Scientist: The starting design is a 63-residue minibinder for phosphopantetheine adenylyltransferase from Actinomycetota.

Target: MSKIAIYPGSFDPLTLGHLSVLGRGSSLFDRVILAVVHNPSKKPFFNQDKRLQAAMTAVQEAGLANVEVVAVDHGLLVDAATKLGATAIIKGFRNSADIDYELPMAEVNRDLGGIETVFMPAAIQHGFVSSSLVRQVFELGGDVSGYVPESVLKMMQEEKR

Starting binder: SRRSRRDFASNLAGLFIYIGGEFYTLEKLAEMDEDDLRRLFSRVFSEETVEELLEVIRERRRQ

Predicted starting complex, target first:
Amino acid sequence: MSKIAIYPGSFDPLTLGHLSVLGRGSSLFDRVILAVVHNPSKKPFFNQDKRLQAAMTAVQEAGLANVEVVAVDHGLLVDAATKLGATAIIKGFRNSADIDYELPMAEVNRDLGGIETVFMPAAIQHGFVSSSLVRQVFELGGDVSGYVPESVLKMMQEEKR
Amino acid sequence: SRRSRRDFASNLAGLFIYIGGEFYTLEKLAEMDEDDLRRLFSRVFSEETVEELLEVIRERRRQ
């Protein structure tokens, strides 16, 4: 039976750490769905369409043939996952604090939908930096080229214009 | 491909599986019976991936 995983996030913006986790996850499953979810931030950097565009471009550039990018605009993750045929969730982490933050939701998702969570570390050389920190540094004029794919950096520069 | 298999083993570094309220590290998995490992992994992974994971675990046991 084909096994499909879902990797949810706002990806505002998608980072090299996200791409690293996605690449690792794509080797463990027949398909991975990169689910671009609603960003609850009052000040998103990219709107949903641009987050989707950035993710699609990054996945294509990385050559991840078994990854599909979708928008998930509303509702519970487990409902979207079930509709898309996913039976597992991928989440990234850097340390135990990240896992402690994600663990309650992993339990809820298992309880509500029977969907297990696989935690994946980012590759150490990419140094997982949050999207929030990337946005902060970029808005202050800092160079974020080491944290995001080149295509994403270009989109960020265009957005600030 | 050969590069794909090496990349697969590398991608398992630090893998944690959270099933049934428990974390399974590679170290803990290496202590488990293969039948139990198959049942555990089959909840999440395809048969092809399960066989690859078992081979990684067998290699770890030889060390």
């Amino acid at each position: 039976m084909s096994k499909i995983a879902i990797y949810p996030g706002s990806f505002d913006p998608l980072t090299l750490g996200h791409l690293s986790v996605l690449g690792r996850g794509s080797s463990l499953f027949d398909r991975v769905i990169l689910a671009v979810v609603h960003n609850p931030s009052k000040k998103p950097f990219f709107n949903q369409d641009k987050r989707l565009q950035a993710a699609m471009t990054a996945v294509q550039e990385a050559g991840l043939a078994n990854v599909e990018v979708v928008a998930v605009d509303h509702g519970l993750l487990v409902d979207a996952a079930t509709k898309l045929g996913a039976t597992a969730i991928i989440k990234g982490f850097r340390n135990s604090a990240d896992i402690d933050y994600e663990l309650p939701m992993a339990e809820v998702n298992r309880d509500l939908g029977g969907i297990e969570t696989v935690f994946m570390p980012a590759a150490i050389q990419h140094g997982f930096v949050s999207s929030s920190l990337v946005r902060q540094v970029f808005e202050l004029g800092g160079d974020v080229s080491g944290y995001v794919p080149e295509s994403v950096l270009k989109m960020m520069q265009e957005e600030k214009r | 491909s050969r590069r794909s298999r090496r990349d697969f083993a590398s991608n398992l570094a630090g893998l944690f599986i959270y099933i049934g309220g428990e974390f399974y590290t590679l170290e803990k998995l290496a202590e488990m019976d293969e039948d139990d490992l198959r049942r555990l992994f089959s909840r999440v992974f395809s048969e092809e991936t399960v066989e690859e994971l078992l081979e990684v675990i067998r290699e770890r046991r030889r060390q």

How does it sit?

Colleague: Its first strand pairs with a target strand, binder F16 and Y18 making backbone hydrogen bonds to target F119 and T117. Binder F8, L12, F45 and T49 gather around target L28. Every structure and binding outcome here is a computational prediction, not a measurement.

Scientist: Binder I19, on the first strand, rests against target E116. Should I expect I to K at position 19 to boost binding?

Colleague: No, expect a decline. The variant has no reliable placement, so contacts can't explain why.

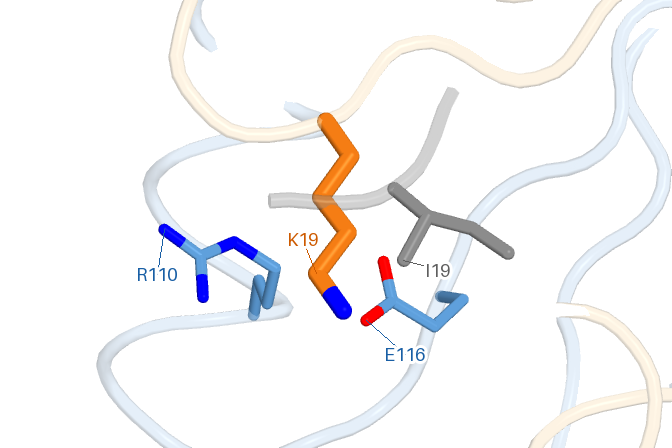
I to K at position 19, with the old side chain gray, the new one orange, and target R110 and E116 blue. Here and below, any dashes link polar atoms that lie close in one sampled model; the text counts only contacts that most of the models share.

Scientist: Binder L53, in the fourth helix, has no consistent target contact. Does L to M at position 53 strengthen binding?

Colleague: No, predicted binding about matches the start. Methionine makes no lasting contact either, and probably serves as a similar hydrophobic filler.

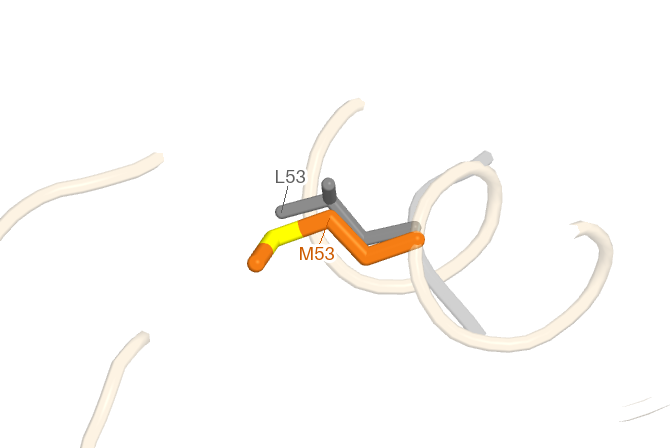
L to M at position 53, with no target residue close enough to draw.

Scientist: Binder S10, in the first helix, grazes target R24. Would S to E at position 10 hurt how the binder sticks?

Colleague: No, likely no real effect. Glutamate also just brushes R24, forming no salt bridge despite the opposite charges.

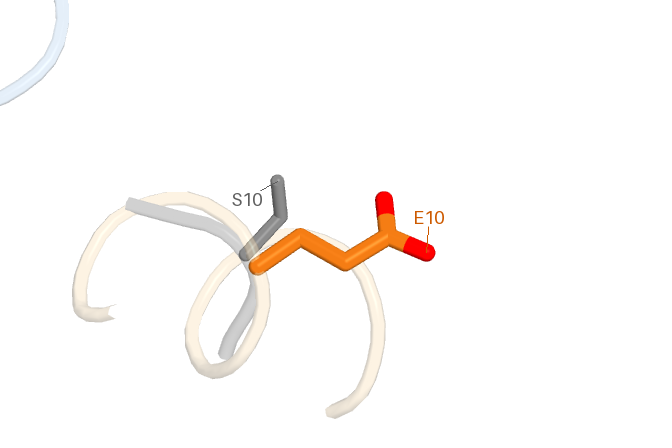
S to E at position 10, with no target residue within drawing range.

Scientist: Besides pairing with target T117, binder Y18 touches target L103 and F119 and hydrogen-bonds to E107. Should I expect a boost from Y to P at position 18?

Colleague: No, expect weaker binding. No dependable pose emerges. Proline lacks both the aromatic side chain and the backbone NH used in strand pairing, and either loss could matter.

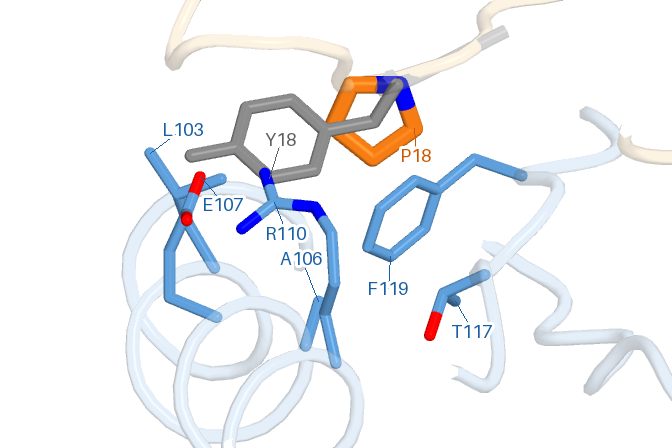
Y to P at position 18, with target L103, A106, E107, R110, T117 and F119.

Scientist: Binder A13, in a loop, lightly touches target R24 and P121. Does A to G at position 13 bring stronger binding?

Colleague: No, modelled binding stays about level. The glycine backbone hydrogen-bonds to R24, but binder N11 loses its bond to target S27, perhaps an even trade.

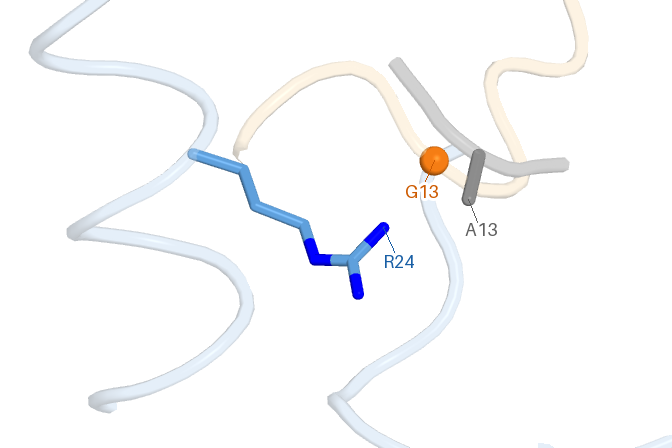
A to G at position 13, beside target R24.

Scientist: Binder F23, on the second strand, lies against target I99, L103 and F119. Would F to Y at position 23 hurt?

Colleague: No, little effect is predicted. Tyrosine keeps none of those contacts steadily, so the contacts don't explain this tolerance.

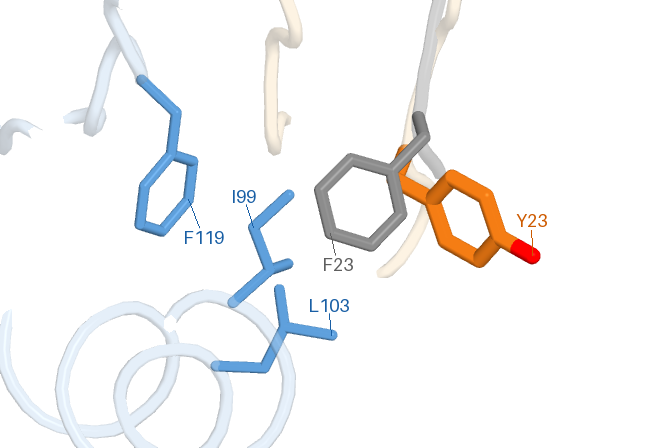
F to Y at position 23, with target I99, L103 and F119.

Scientist: Binder F8, in the first helix, leans on target L28. Should I expect F to Y at position 8 to help?

Colleague: No, expect no real change. Tyrosine still meets L28, suggesting that the ring does the same job with or without a hydroxyl.

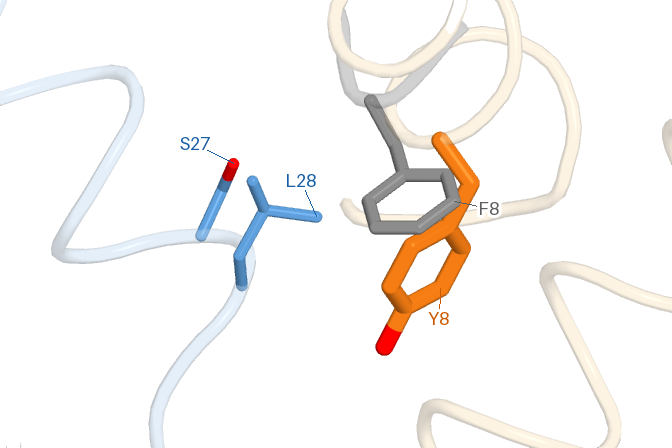
F to Y at position 8, near target S27 and L28.

Scientist: Binder T49, in the fourth helix, touches target L28 and hydrogen-bonds to its backbone. Does T to M at position 49 tighten binding?

Colleague: No, computed binding is much the same. Methionine keeps the packing without the hydrogen bond, so that bond seems dispensable.

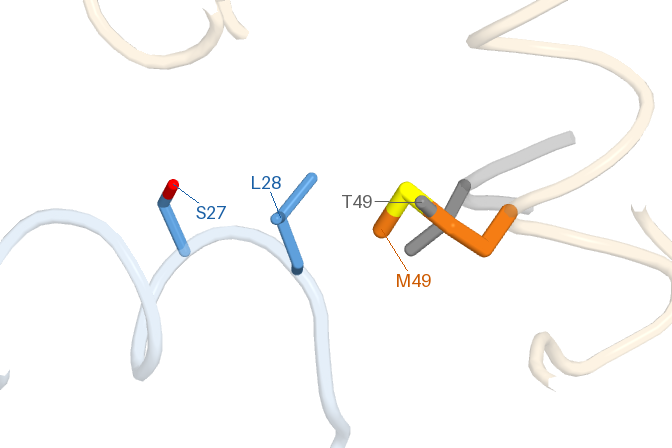
T to M at position 49, near target S27 and L28.

Scientist: Still on the starting design, binder L12 in the first helix also contacts target L28. Would L to V at position 12 hurt?

Colleague: No, it's actually predicted to help, making this the best design so far. Valine keeps the L28 contact. Binder F45 gains target V118, and binder N11 exchanges its bond to target S27 for a backbone hydrogen bond with R24, while binder L15 loses target M120. The smaller side chain may let its neighbours settle differently.

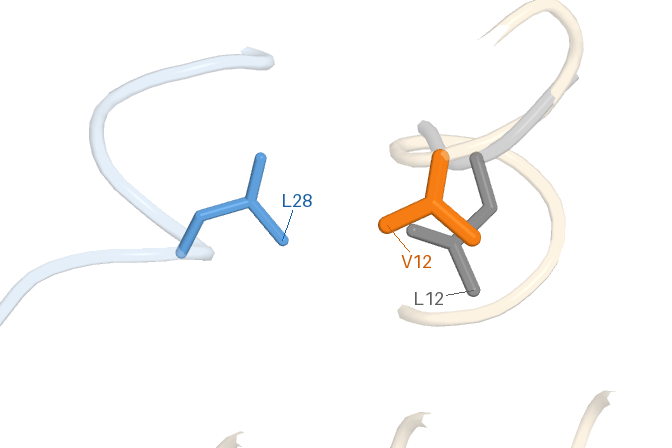
L to V at position 12, against target L28.

Scientist: With V12 carried forward, binder S46 sits in a loop, skimming target M1, K3 and D30. Should I expect S to W at position 46 to boost binding?

Colleague: No, expect a steep decline. The binder's placement becomes uncertain. Tryptophan may be too bulky for this largely polar edge, or the loop may depend on serine for its shape.

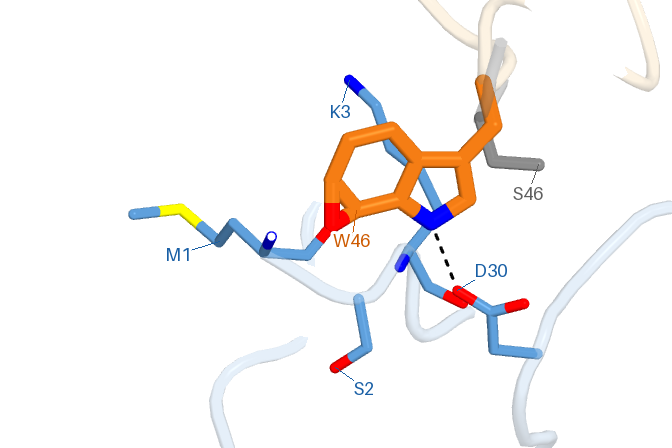
S to W at position 46, with target M1, S2, K3 and D30.

Scientist: Binder S42, in the third helix, just reaches target K3. Does S to N at position 42 improve on the best design so far?

Colleague: No, predicted binding is about equal. Asparagine touches K3 just as faintly, probably too little to matter.

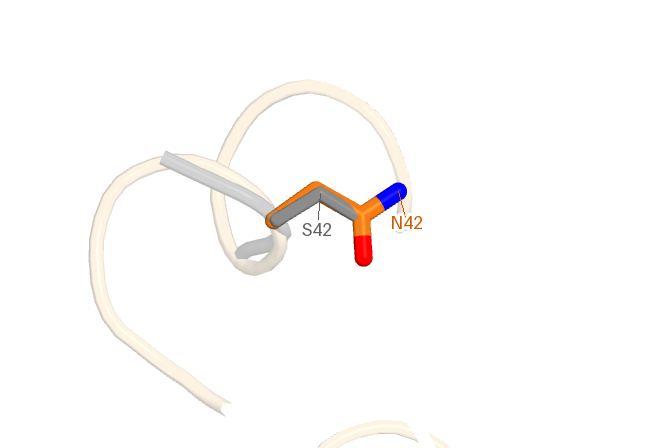
S to N at position 42, with no target residue near enough to show.

Scientist: In the best design so far, binder L53 brushes target L28. Would L to K at position 53 hurt?

Colleague: Yes, it's predicted to hurt badly, leaving no trustworthy pose. Since methionine is tolerated here, this position may support hydrophobic packing within the binder, where burying a charge would be costly.

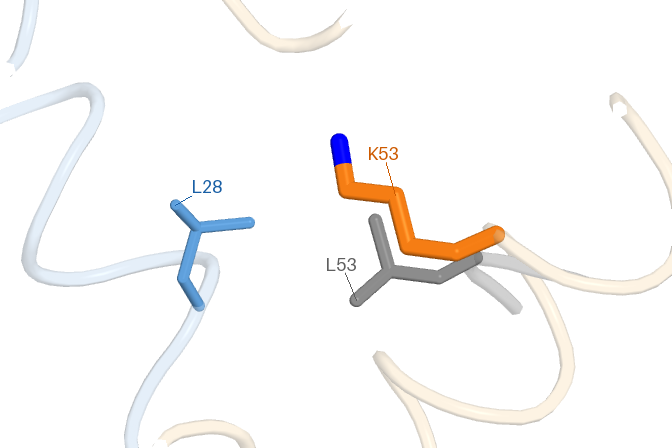
L to K at position 53, near target L28.

Scientist: Binder F16, on the first strand, currently contacts target I99 and F119 and pairs with the F119 backbone. Should I expect a boost from F to I at position 16?

Colleague: Yes, a large boost is predicted, and this becomes the best design so far. Isoleucine keeps the backbone pairing and rests against target F93, while binder Y18 picks up contact with F119. Beta-branched side chains favor strands, so isoleucine may steady the pairing while fitting this hydrophobic patch.

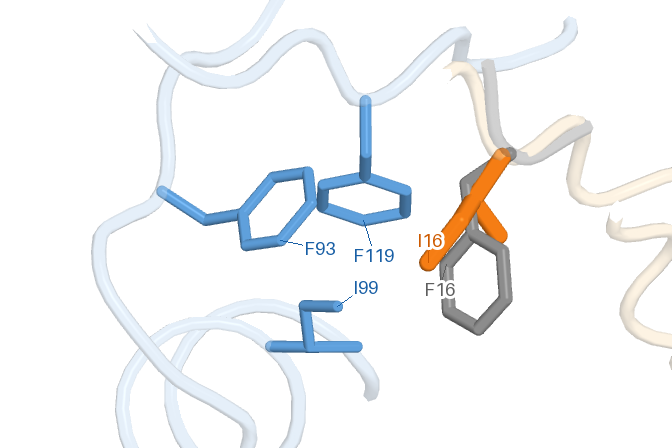
F to I at position 16, with target F93, I99 and F119.

Scientist: With V12 and I16 in place, binder L53 still grazes target L28. Does L to H at position 53 bring stronger binding?

Colleague: No, modelled binding weakens sharply, and the variant can't be placed reliably. A polar ring, like lysine's charge, probably suits this spot less than leucine or methionine does.

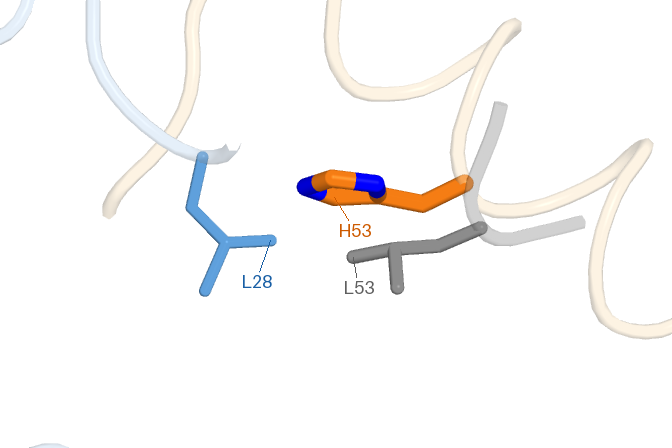
L to H at position 53, laid onto the earlier design's pose, near target L28.

Scientist: Binder I19 still lies against target E116. Would I to K at position 19 hurt in this background?

Colleague: Yes, it's predicted to hurt. Lysine keeps the E116 contact without forming a salt bridge. Binder S42 gains a backbone hydrogen bond to target K3, but binder F45 loses target V118. Lysine may support the strand less well than isoleucine.

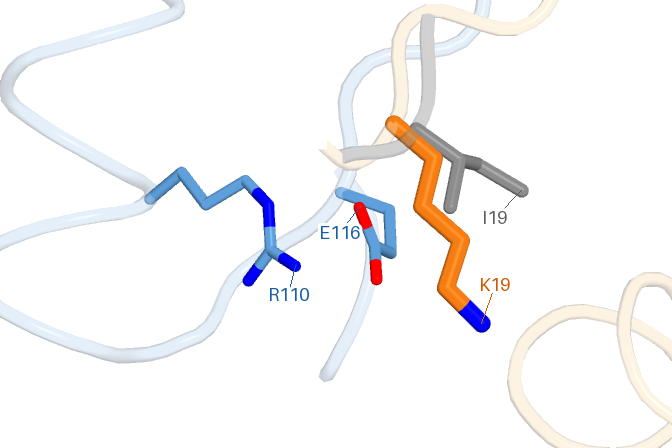
I to K at position 19, with target R110 and E116.

Scientist: Binder S42 remains in slight contact with target K3. Should I expect S to R at position 42 to boost binding?

Colleague: No, expect about the same. Arginine also only skims K3, so the like charges can presumably stay apart.

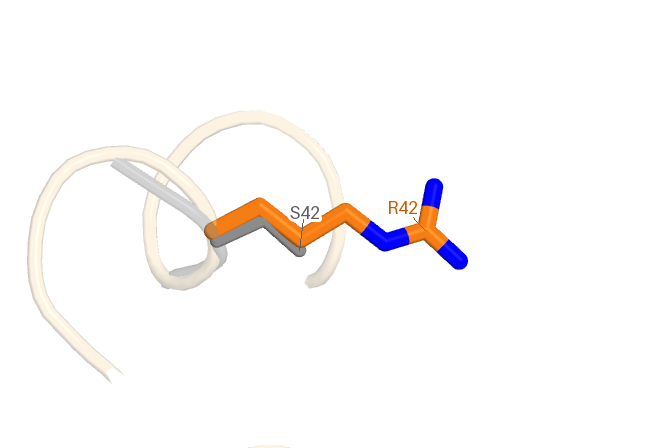
S to R at position 42, with no target residue close enough to draw.

Scientist: Binder F23 now touches target I99 and L103. Does F to L at position 23 bring stronger binding than the best design so far?

Colleague: Yes, stronger binding is predicted, and the swap is kept. Leucine holds both contacts and adds target F119, while binder Y18 gains packing against target T117. A smaller, branched side chain may fit this nonpolar surface better than either aromatic ring.

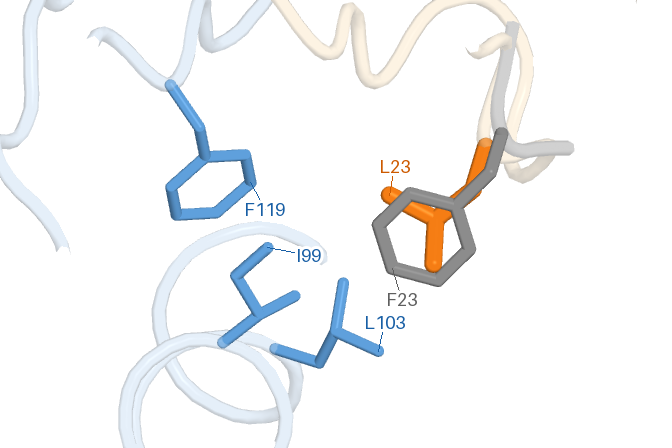
F to L at position 23, with target I99, L103 and F119.

Scientist: With L23 added, binder I19 continues to rest on target E116. Would I to R at position 19 hurt?

Colleague: Yes, weaker binding is expected. Arginine keeps the contact and even forms a salt bridge with E116, but binder F45 loses target V118. As with lysine, giving up a compact, strand-favoring side chain may cost more than the charge returns.

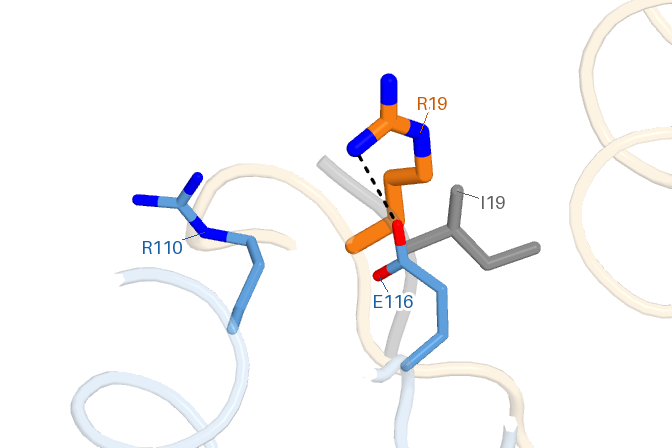
I to R at position 19, with target R110 and E116.

Scientist: Which design comes out best overall?

Colleague: The one combining L to V at position 12, F to I at position 16 and F to L at position 23. It is predicted to bind far better than the start, with a confidently modelled interface.

Final binder: SRRSRRDFASNVAGLIIYIGGELYTLEKLAEMDEDDLRRLFSRVFSEETVEELLEVIRERRRQ

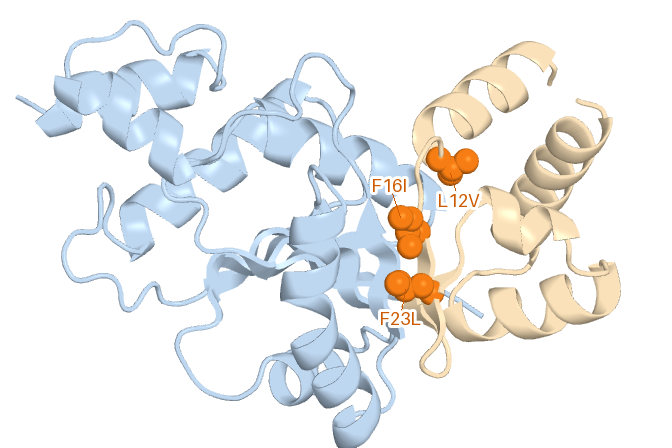
The whole final complex, with the target pale blue, the binder pale orange and side chains that differ from the start as orange spheres.

Scientist: So what does this target want from a binder?

Colleague: The predictions favor a binder strand paired with target T117 and F119, surrounded by closely fitting hydrophobic side chains. That means isoleucine at binder position 16 against target F93 and F119, and leucine at 23 against target I99, L103 and F119, both preferred to phenylalanine. Tyrosine at 18 supplies backbone pairing, packing and a hydrogen bond to target E107. At 19, isoleucine is favored over lysine or arginine despite the acidic target E116, which already has a salt bridge from binder R43.

Around target L28 and F29, they favor a mostly nonpolar cluster: an aromatic ring at binder position 8, valine at 12, and V44 and F45, with threonine or methionine at 49. The swaps at 10, 13 and 42 make little predicted difference. The changes to avoid are proline at 18, a long positive side chain at 19, tryptophan at 46, and a charged or polar residue at 53, even though that position hardly meets the target.